Student: My target is a VOC family protein from Gemmobacter fulvus: MACLGYTCIGTNDFDHALGFYDPFFAAMGGKRLMPTPNGILYALETGAAIMVVRPYDGERATPGNGTMLAFRVAERREVAALHALALSLGGSCAGAPGPRAEWGEFAYLRDLDGNKLAIFHRPQKAA

My starting design is a nanobody, numbered sequentially along its chain: QVQLVETGGGSVQAGDSLTLSCAASERISSFYYMGWYRQVPGKEREPVAALDLKDDTANYADSVEGRFTISRDNAKNTMYLRMSSLKPEDTAVYYCAAFVLESKRGIEAYWGQGTQVTVSS

Predicted complex (target, then binder):
Amino acid sequence: MACLGYTCIGTNDFDHALGFYDPFFAAMGGKRLMPTPNGILYALETGAAIMVVRPYDGERATPGNGTMLAFRVAERREVAALHALALSLGGSCAGAPGPRAEWGEFAYLRDLDGNKLAIFHRPQKAA
Amino acid sequence: QVQLVETGGGSVQAGDSLTLSCAASERISSFYYMGWYRQVPGKEREPVAALDLKDDTANYADSVEGRFTISRDNAKNTMYLRMSSLKPEDTAVYYCAAFVLESKRGIEAYWGQGTQVTVSS
């Protein structure tokens, strides 16, 4: 049975990217798991893993149009808090915190390399 | 519940300096981050400066870097924003924010009520 093992986020300035992602992931209970040849792997408490990397081919990293990593958070209030924190770390707003129909609370941002991220909370009810 | 109160706003001329203060109801040394944000009517709130309260690493928006300095005084539970070389474009309501990590509930942000800064040309 397969599962998603990890995702990659490319960067053109590794030190600045770590200055963003270290505090961003720490605020979600994440931490650096291990270095890799071209980057660093972060793990969230749920086991989800994100690698921040220099592109293997040595070319510039580009944000992929139509690609986005979405991080689900446990509490609705975390959406706006993480969005505000990310902006103060040098990210840019790509959609202010707010409801998105019945899907929950969403906020969108771009990191220092223009990669798109979403933060969302989806209410759950016990069956 | 963390309460934050901004003071020090006002009307000044371009080129003047102004210092904002943000007093917290709890020890700021236990907070994760604190920062200043500003909002012009009809626009989204934007970051100005942020301070990592573990090691005082500061981040500044490009538009204010070199002109503004964020700092804190743990004994007074107060964060400051020293603003120099003010420009009309710095006119906004300035809000302070505190980010607290809750071990079981994640990150929470607390906001002040804001203080108006008006810079005339």

How does it sit?

Tutor: All structures and binding effects here are computed predictions, not experimental measurements. The binder lies against two helical stretches of the target. In CDR1, Tyr32 and Tyr33 meet the target's Pro23. In CDR3, Phe99 and Ile107 cover a nonpolar patch around the target's Ala81, while Arg105 and Glu108 reach its Arg77. Framework residues Tyr37, Pro47 and Trp111 rest around the target's Ala84, Leu87 and Ser88. We compare each variant with the template, the best design so far.

Student: The first step is Y32P with I107V. Tyr32 hydrogen-bonds to the target's Pro23 backbone and touches Pro23 and Ala27. Ile107 touches the target's Glu78, Ala81 and Leu82, with a backbone hydrogen bond to Glu78. Does the variant outperform the template?

Tutor: No, it is predicted to underperform badly, with no reliable pose. Proline lacks tyrosine's hydroxyl and valine shortens a nonpolar contact, so either could be responsible.

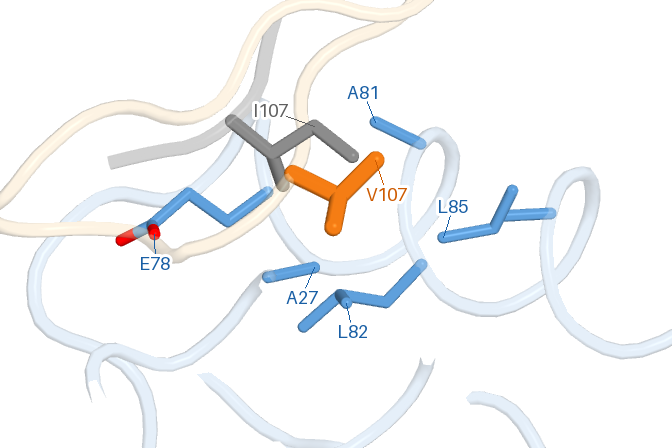
I107V overlaid on the template pose near target Ala81 and Leu82, with the old side chain gray, the new orange and target residues blue. Dashes in these pictures mark polar contacts in a single prediction; the discussion ignores those that don't recur across predictions.

Student: Next, F99L with I107F. Phe99 lies against the target's Ala81, Ala84 and Leu85, near Ile107's patch. Do these mutations impair binding?

Tutor: Yes, predicted binding is severely impaired, and the placement becomes uncertain. Both positions stay hydrophobic, so shape probably matters too.

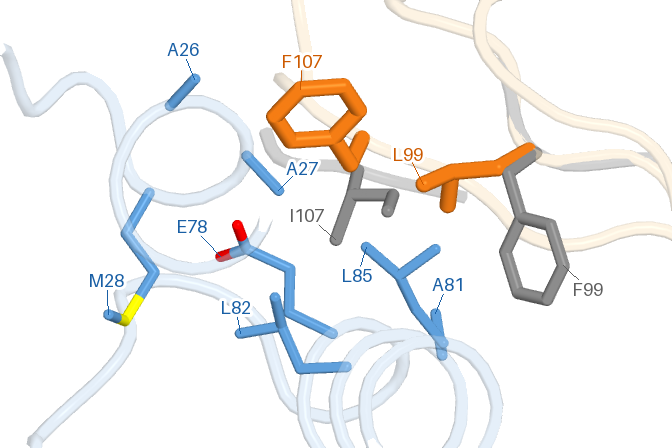
F99L and I107F overlaid on the template pose near target Ala81, Leu82 and Leu85.

Student: I only have budget for improvements. Does Y32Q with Y33L qualify? Both tyrosines touch the target's Pro23, and Tyr33 also reaches Leu85 and Leu89.

Tutor: It doesn't; predicted binding falls sharply, leaving no convincing pose. Aromatic rings pack well against proline, and removing both may loosen CDR1's hold.

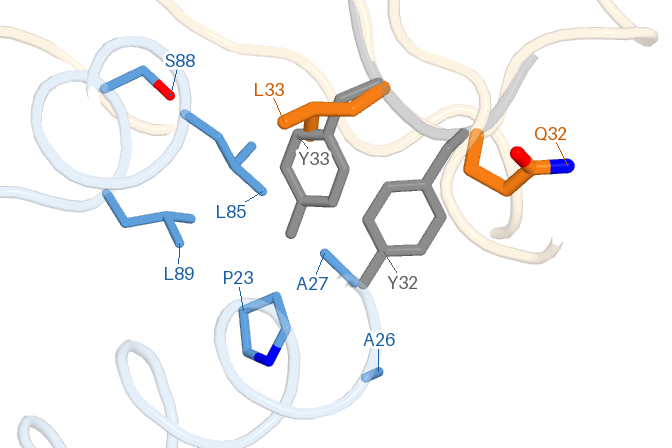
Y32Q and Y33L overlaid on the template pose near target Pro23, Leu85 and Leu89.

Student: Ala50 grazes the target's Ser88. Arg105 touches its Arg77 and makes a backbone hydrogen bond there, despite their like charges. Is A50H with R105N deleterious?

Tutor: Yes, strongly so in the prediction, with no settled pose. Removing charge repulsion sounds helpful, but histidine may crowd position 50, or asparagine may give up arginine's packing.

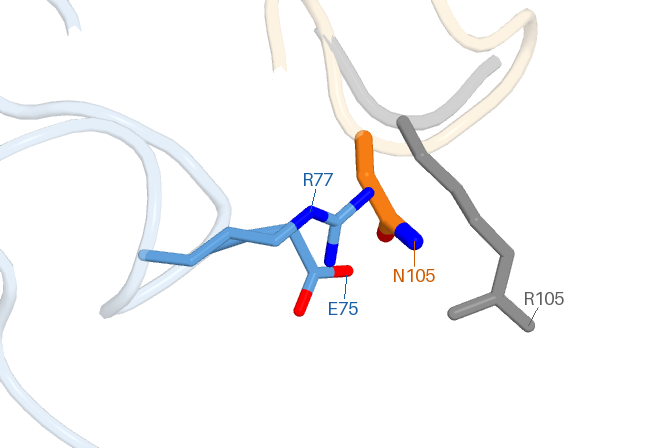
R105N overlaid on the template pose near target Glu75 and Arg77.

Student: Is F99Y with I107L an upgrade? Both original residues touch the target's Ala81.

Tutor: No, it's a large predicted downgrade, without a trustworthy pose. Tyrosine could push a hydroxyl into a nonpolar contact, though this pair alone can't separate that from the leucine's effect.

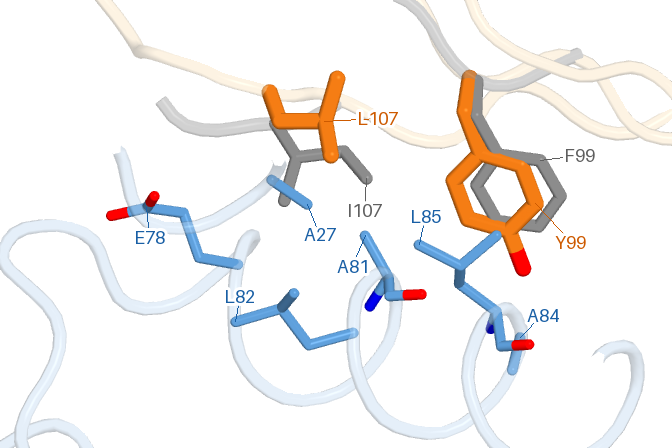
F99Y and I107L overlaid on the template pose near target Ala81, Ala84 and Leu85.

Student: Now I107Y with E108N. Ile107 covers the target's Leu82, and Glu108 forms a salt bridge with its Arg77. Is it correct that this beats the template?

Tutor: Incorrect; it is predicted to do far worse and has no clear placement. Asparagine cannot form that salt bridge, and tyrosine may be too bulky at 107.

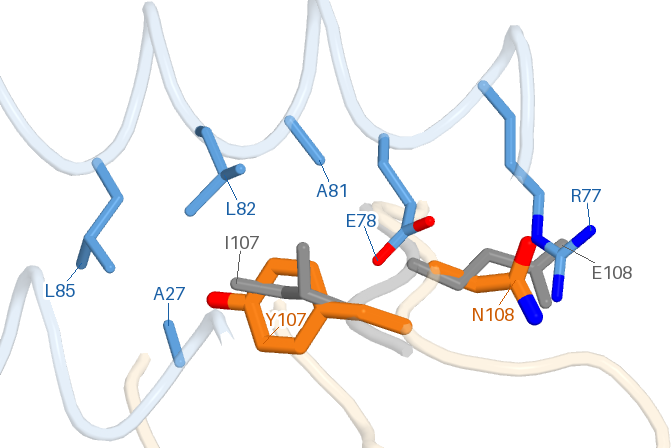
I107Y and E108N overlaid on the template pose near target Arg77, Glu78 and Leu82.

Student: Does L101I with I107N impair binding? Leu101 rests on the target's Ala27, and Ile107 on its Ala81 and Leu82.

Tutor: Yes, heavily, according to the prediction, and no dependable pose emerges. Asparagine brings a polar amide to a greasy patch, while isoleucine's earlier branch may fit poorly at 101.

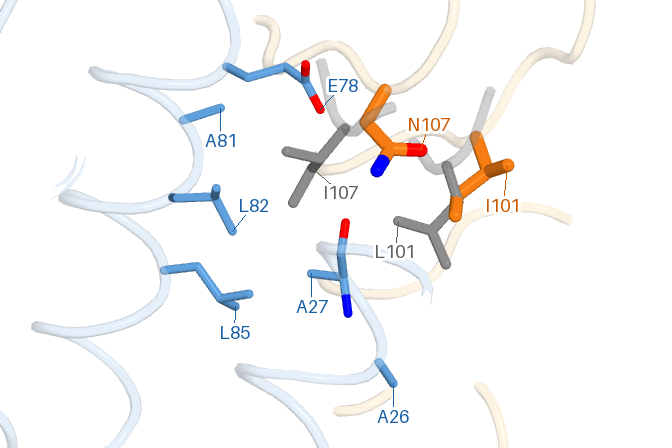
L101I and I107N overlaid on the template pose near target Ala27, Ala81 and Leu82.

Student: Does Y33N with G106M earn a place in my budget? Tyr33 spans the target's Pro23, Leu85 and Leu89, while Gly106 only brushes its Glu78.

Tutor: It doesn't; computed binding drops steeply and the pose is unresolved. Asparagine probably cannot span that nonpolar surface, and replacing glycine may restrict the loop.

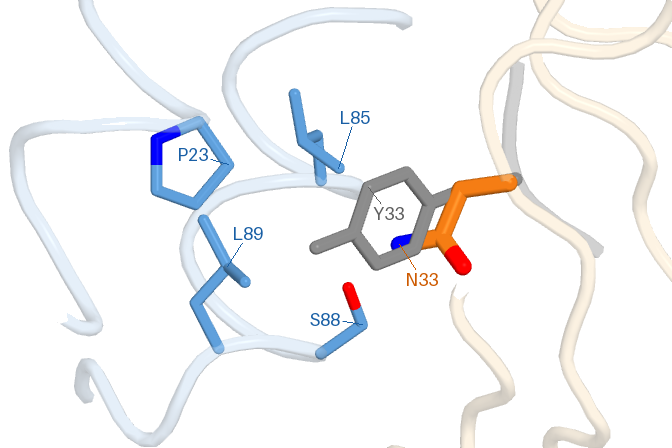
Y33N near target Pro23, Leu85 and Leu89.

Student: Is Y32L with L101M deleterious? Both original residues touch the target's Ala27, and Tyr32 also has its hydrogen bond to Pro23.

Tutor: Yes, it is predicted to be very damaging, with no firm pose. Leucine's side chain cannot make that bond, and flexible methionine may pack less snugly.

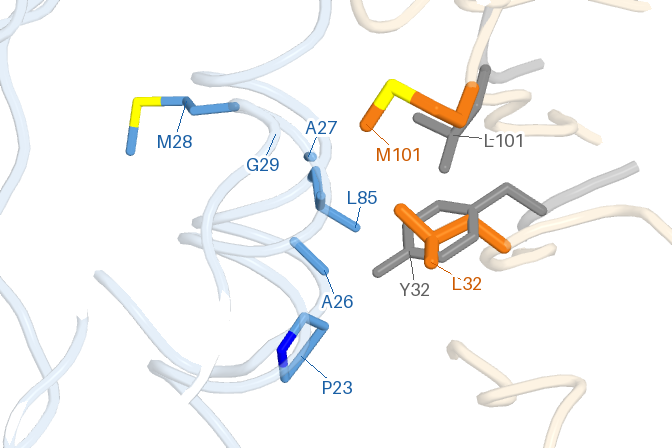
Y32L and L101M near target Pro23, Ala26 and Ala27.

Student: Is D52N with I107L an upgrade? Asp52, in CDR2, has no lasting target contact. Ile107 touches the target's Glu78, Ala81 and Leu82.

Tutor: Yes, it's a large predicted upgrade, and it becomes the template. Leu107 keeps the backbone hydrogen bond to Glu78, packs against Ala81 and Leu82, and now reaches the target's Ala27 and Leu85. Branching farther from the backbone plausibly lets it bridge the two helical stretches. Asn52 still makes no steady contact, but removing a charge could matter indirectly, so neither mutation gets sole credit. The result also casts suspicion on F99Y, which accompanied I107L earlier.

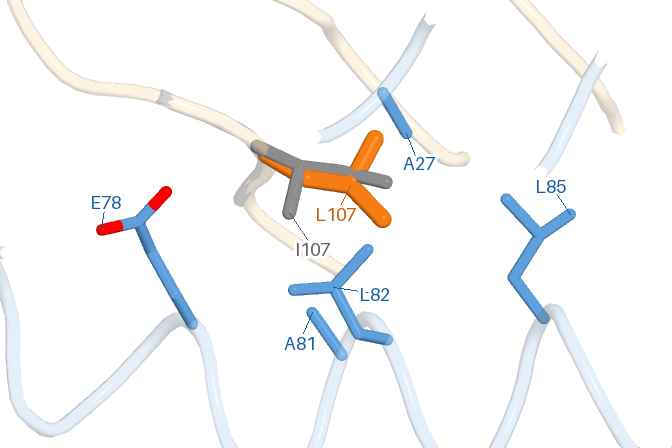
I107L among target Ala27, Glu78, Ala81, Leu82 and Leu85.

Student: On this template, Phe99 touches the target's Ala84 and Leu85, and Arg105 still meets its Arg77. Does F99M with R105H outperform it?

Tutor: No, it is expected to underperform by a wide margin, with no credible pose. Methionine lacks phenylalanine's flat face, and histidine lacks arginine's reach; either loss could matter.

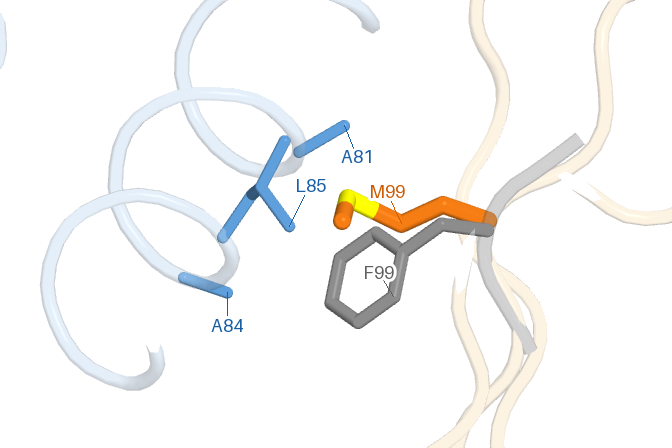
F99M overlaid on the template pose near target Ala81, Ala84 and Leu85.

Student: Does R105T with L107W impair binding? Arg105 lies against the target's Arg77, and Leu107 between its Ala27 and Leu82.

Tutor: Yes, predicted binding suffers greatly, and the placement is doubtful. Tryptophan may overfill leucine's space, while branched threonine could alter the loop.

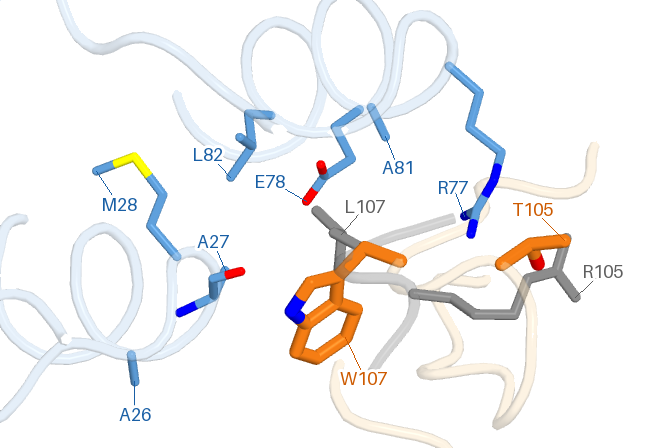
R105T and L107W overlaid on the template pose near target Ala27, Arg77 and Leu82.

Student: Would L101F with L107S qualify for my budget? Both leucines touch the target's Ala27, and Leu107 also covers Ala81, Leu82 and Leu85.

Tutor: It wouldn't; modelled binding goes far down, without a reliable pose. Small, polar serine would leave that patch uncovered, and a ring at 101 may not fit.

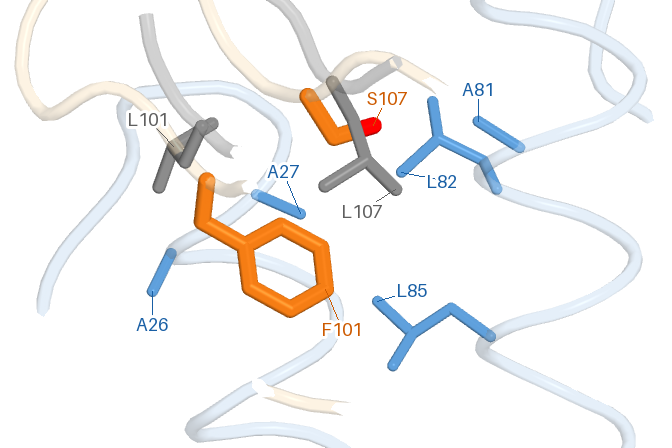
L101F and L107S near target Ala27, Leu82 and Leu85.

Student: Is A50Y with F99L deleterious? Ala50 skims the target's Ser88, and Phe99 covers its Ala84 and Leu85.

Tutor: Yes, severely in the prediction, and no pose is convincing. Light contact needn't mean spare room, so tyrosine may crowd position 50. Leucine also offers less packing surface at 99.

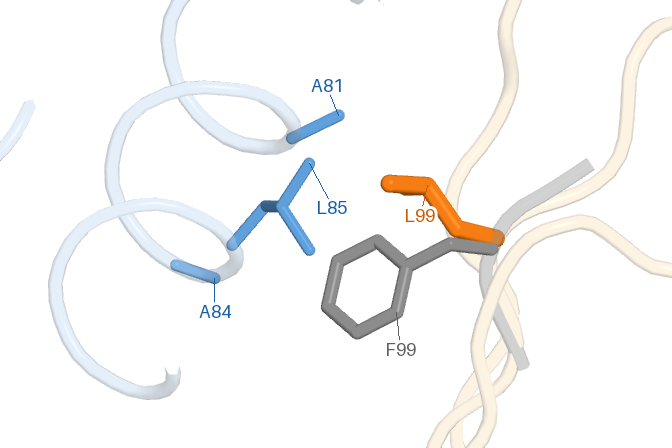
F99L overlaid on the template pose near target Ala81, Ala84 and Leu85.

Student: Is L53I with E102Y an upgrade? Neither Leu53 in CDR2 nor Glu102 in CDR3 touches the target consistently.

Tutor: Yes, it's a predicted upgrade, and this variant becomes the template. Neither new residue makes a steady contact, and the backbone hydrogen bonds from Arg105 to the target's Arg77 and from Leu107 to its Glu78 disappear. The contacts don't explain the gain; a change in loop shape or charge is only a guess.

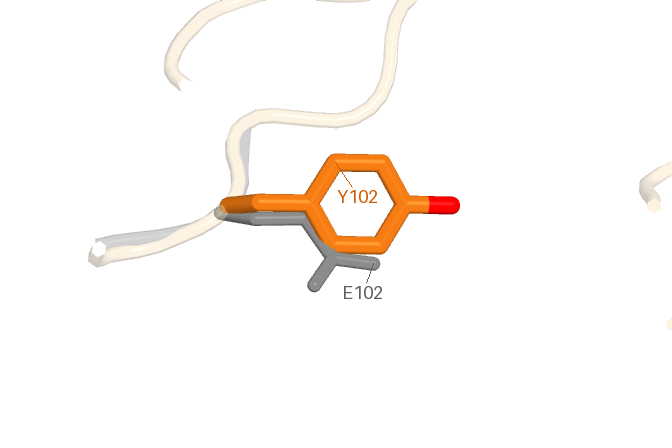
E102Y, with no target residue close enough to be drawn.

Student: Next is F99L with L101H. Phe99 sits on the target's Ala84 and Leu85, and Leu101 on its Ala27. Is it correct that this beats the updated template?

Tutor: Incorrect; it is predicted to fall far behind, with an uncertain placement. Histidine puts a polar ring against alanine's methyl group, which may compound the loss of phenylalanine.

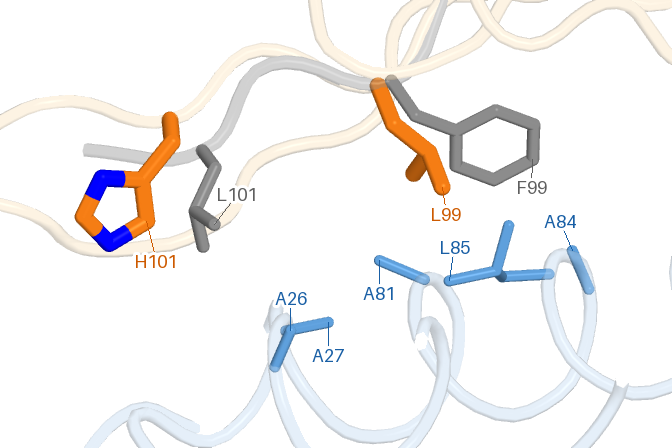
F99L and L101H overlaid on the template pose near target Ala27, Ala84 and Leu85.

Student: Does F99L with G106L impair binding? Phe99 has those same contacts, and Gly106 hardly reaches the target's Glu78.

Tutor: Yes, predicted binding is badly impaired, with no settled pose. F99L has now fared poorly with different partners, suggesting the ring matters, although losing glycine's flexibility could also hurt.

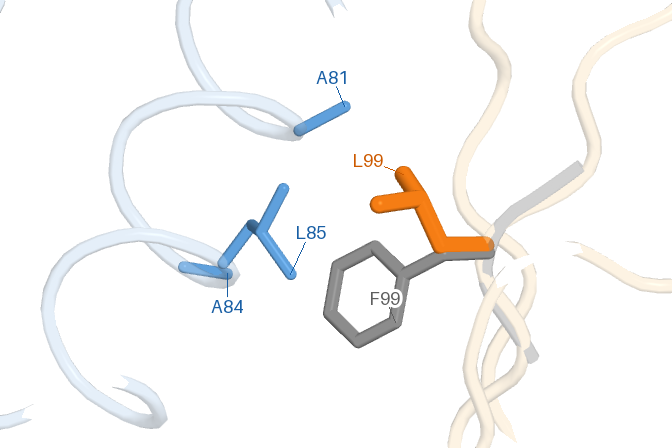
F99L overlaid on the template pose beside target Ala81, Ala84 and Leu85.

Student: Does G106R with L107H merit my budget? Gly106 is at the edge of the target's Glu78, and Leu107 touches its Ala27, Ala81, Leu82 and Leu85.

Tutor: It doesn't; expected binding drops sharply, and no dependable pose appears. Arginine might in principle pair with Glu78, but it may constrain the loop, and histidine seems a poor match for the nonpolar patch.

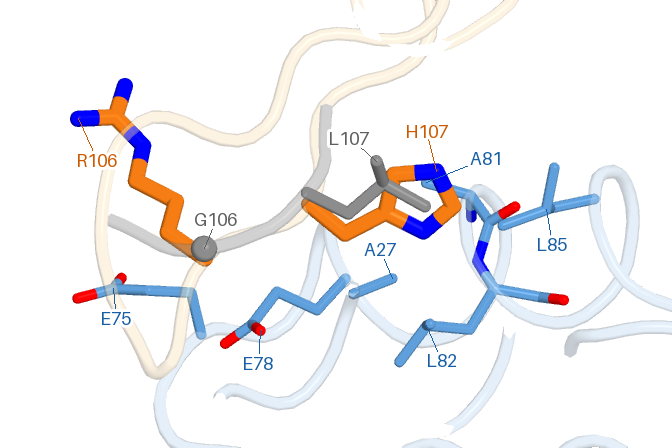
G106R and L107H near target Glu75, Glu78 and Leu82.

Student: Which design is best overall?

Tutor: The one carrying D52N, L53I, E102Y and I107L. It is predicted to bind far better than the start, with a confidently modelled interface: QVQLVETGGGSVQAGDSLTLSCAASERISSFYYMGWYRQVPGKEREPVAALNIKDDTANYADSVEGRFTISRDNAKNTMYLRMSSLKPEDTAVYYCAAFVLYSKRGLEAYWGQGTQVTVSS

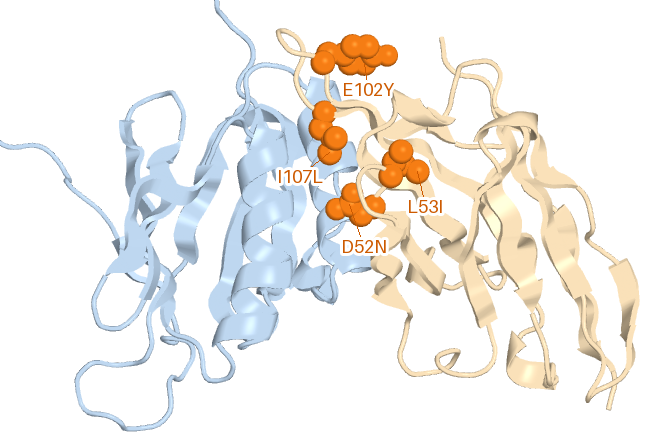
The final complex, with the target pale blue, the binder pale orange and side chains differing from the start as orange spheres.

Student: So what does this target want from a binder?

Tutor: The predictions favor closely fitted nonpolar packing. They favor leucine at binder position 107, bridging the target's Ala27 to Ala81, Leu82 and Leu85, with phenylalanine at 99 over Ala84 and Leu85, and leucine at 101 against Ala27. Tyr32 and Tyr33 supply rings against the target's Pro23, and Tyr32 adds a hydrogen bond to its backbone.

The binder's Tyr37 hydrogen-bonds to the target's Ala84 backbone, Trp111 packs on Ala84, Ala109 on Ala81, and Pro47 on Leu87 and Ser88, though none of these was varied. Asn52, Ile53 and Tyr102 accompany the predicted gains without steady contacts, and the best design does without the original contacts to the target's Arg77 and Glu78.

The predictions argue against small, polar or aromatic replacements at 107, replacing the rings at 32, 33 and 99, swapping Leu101 or Arg105, and adding bulk at 50 or 106. Since mutations always came in pairs, these are patterns rather than verdicts on single residues.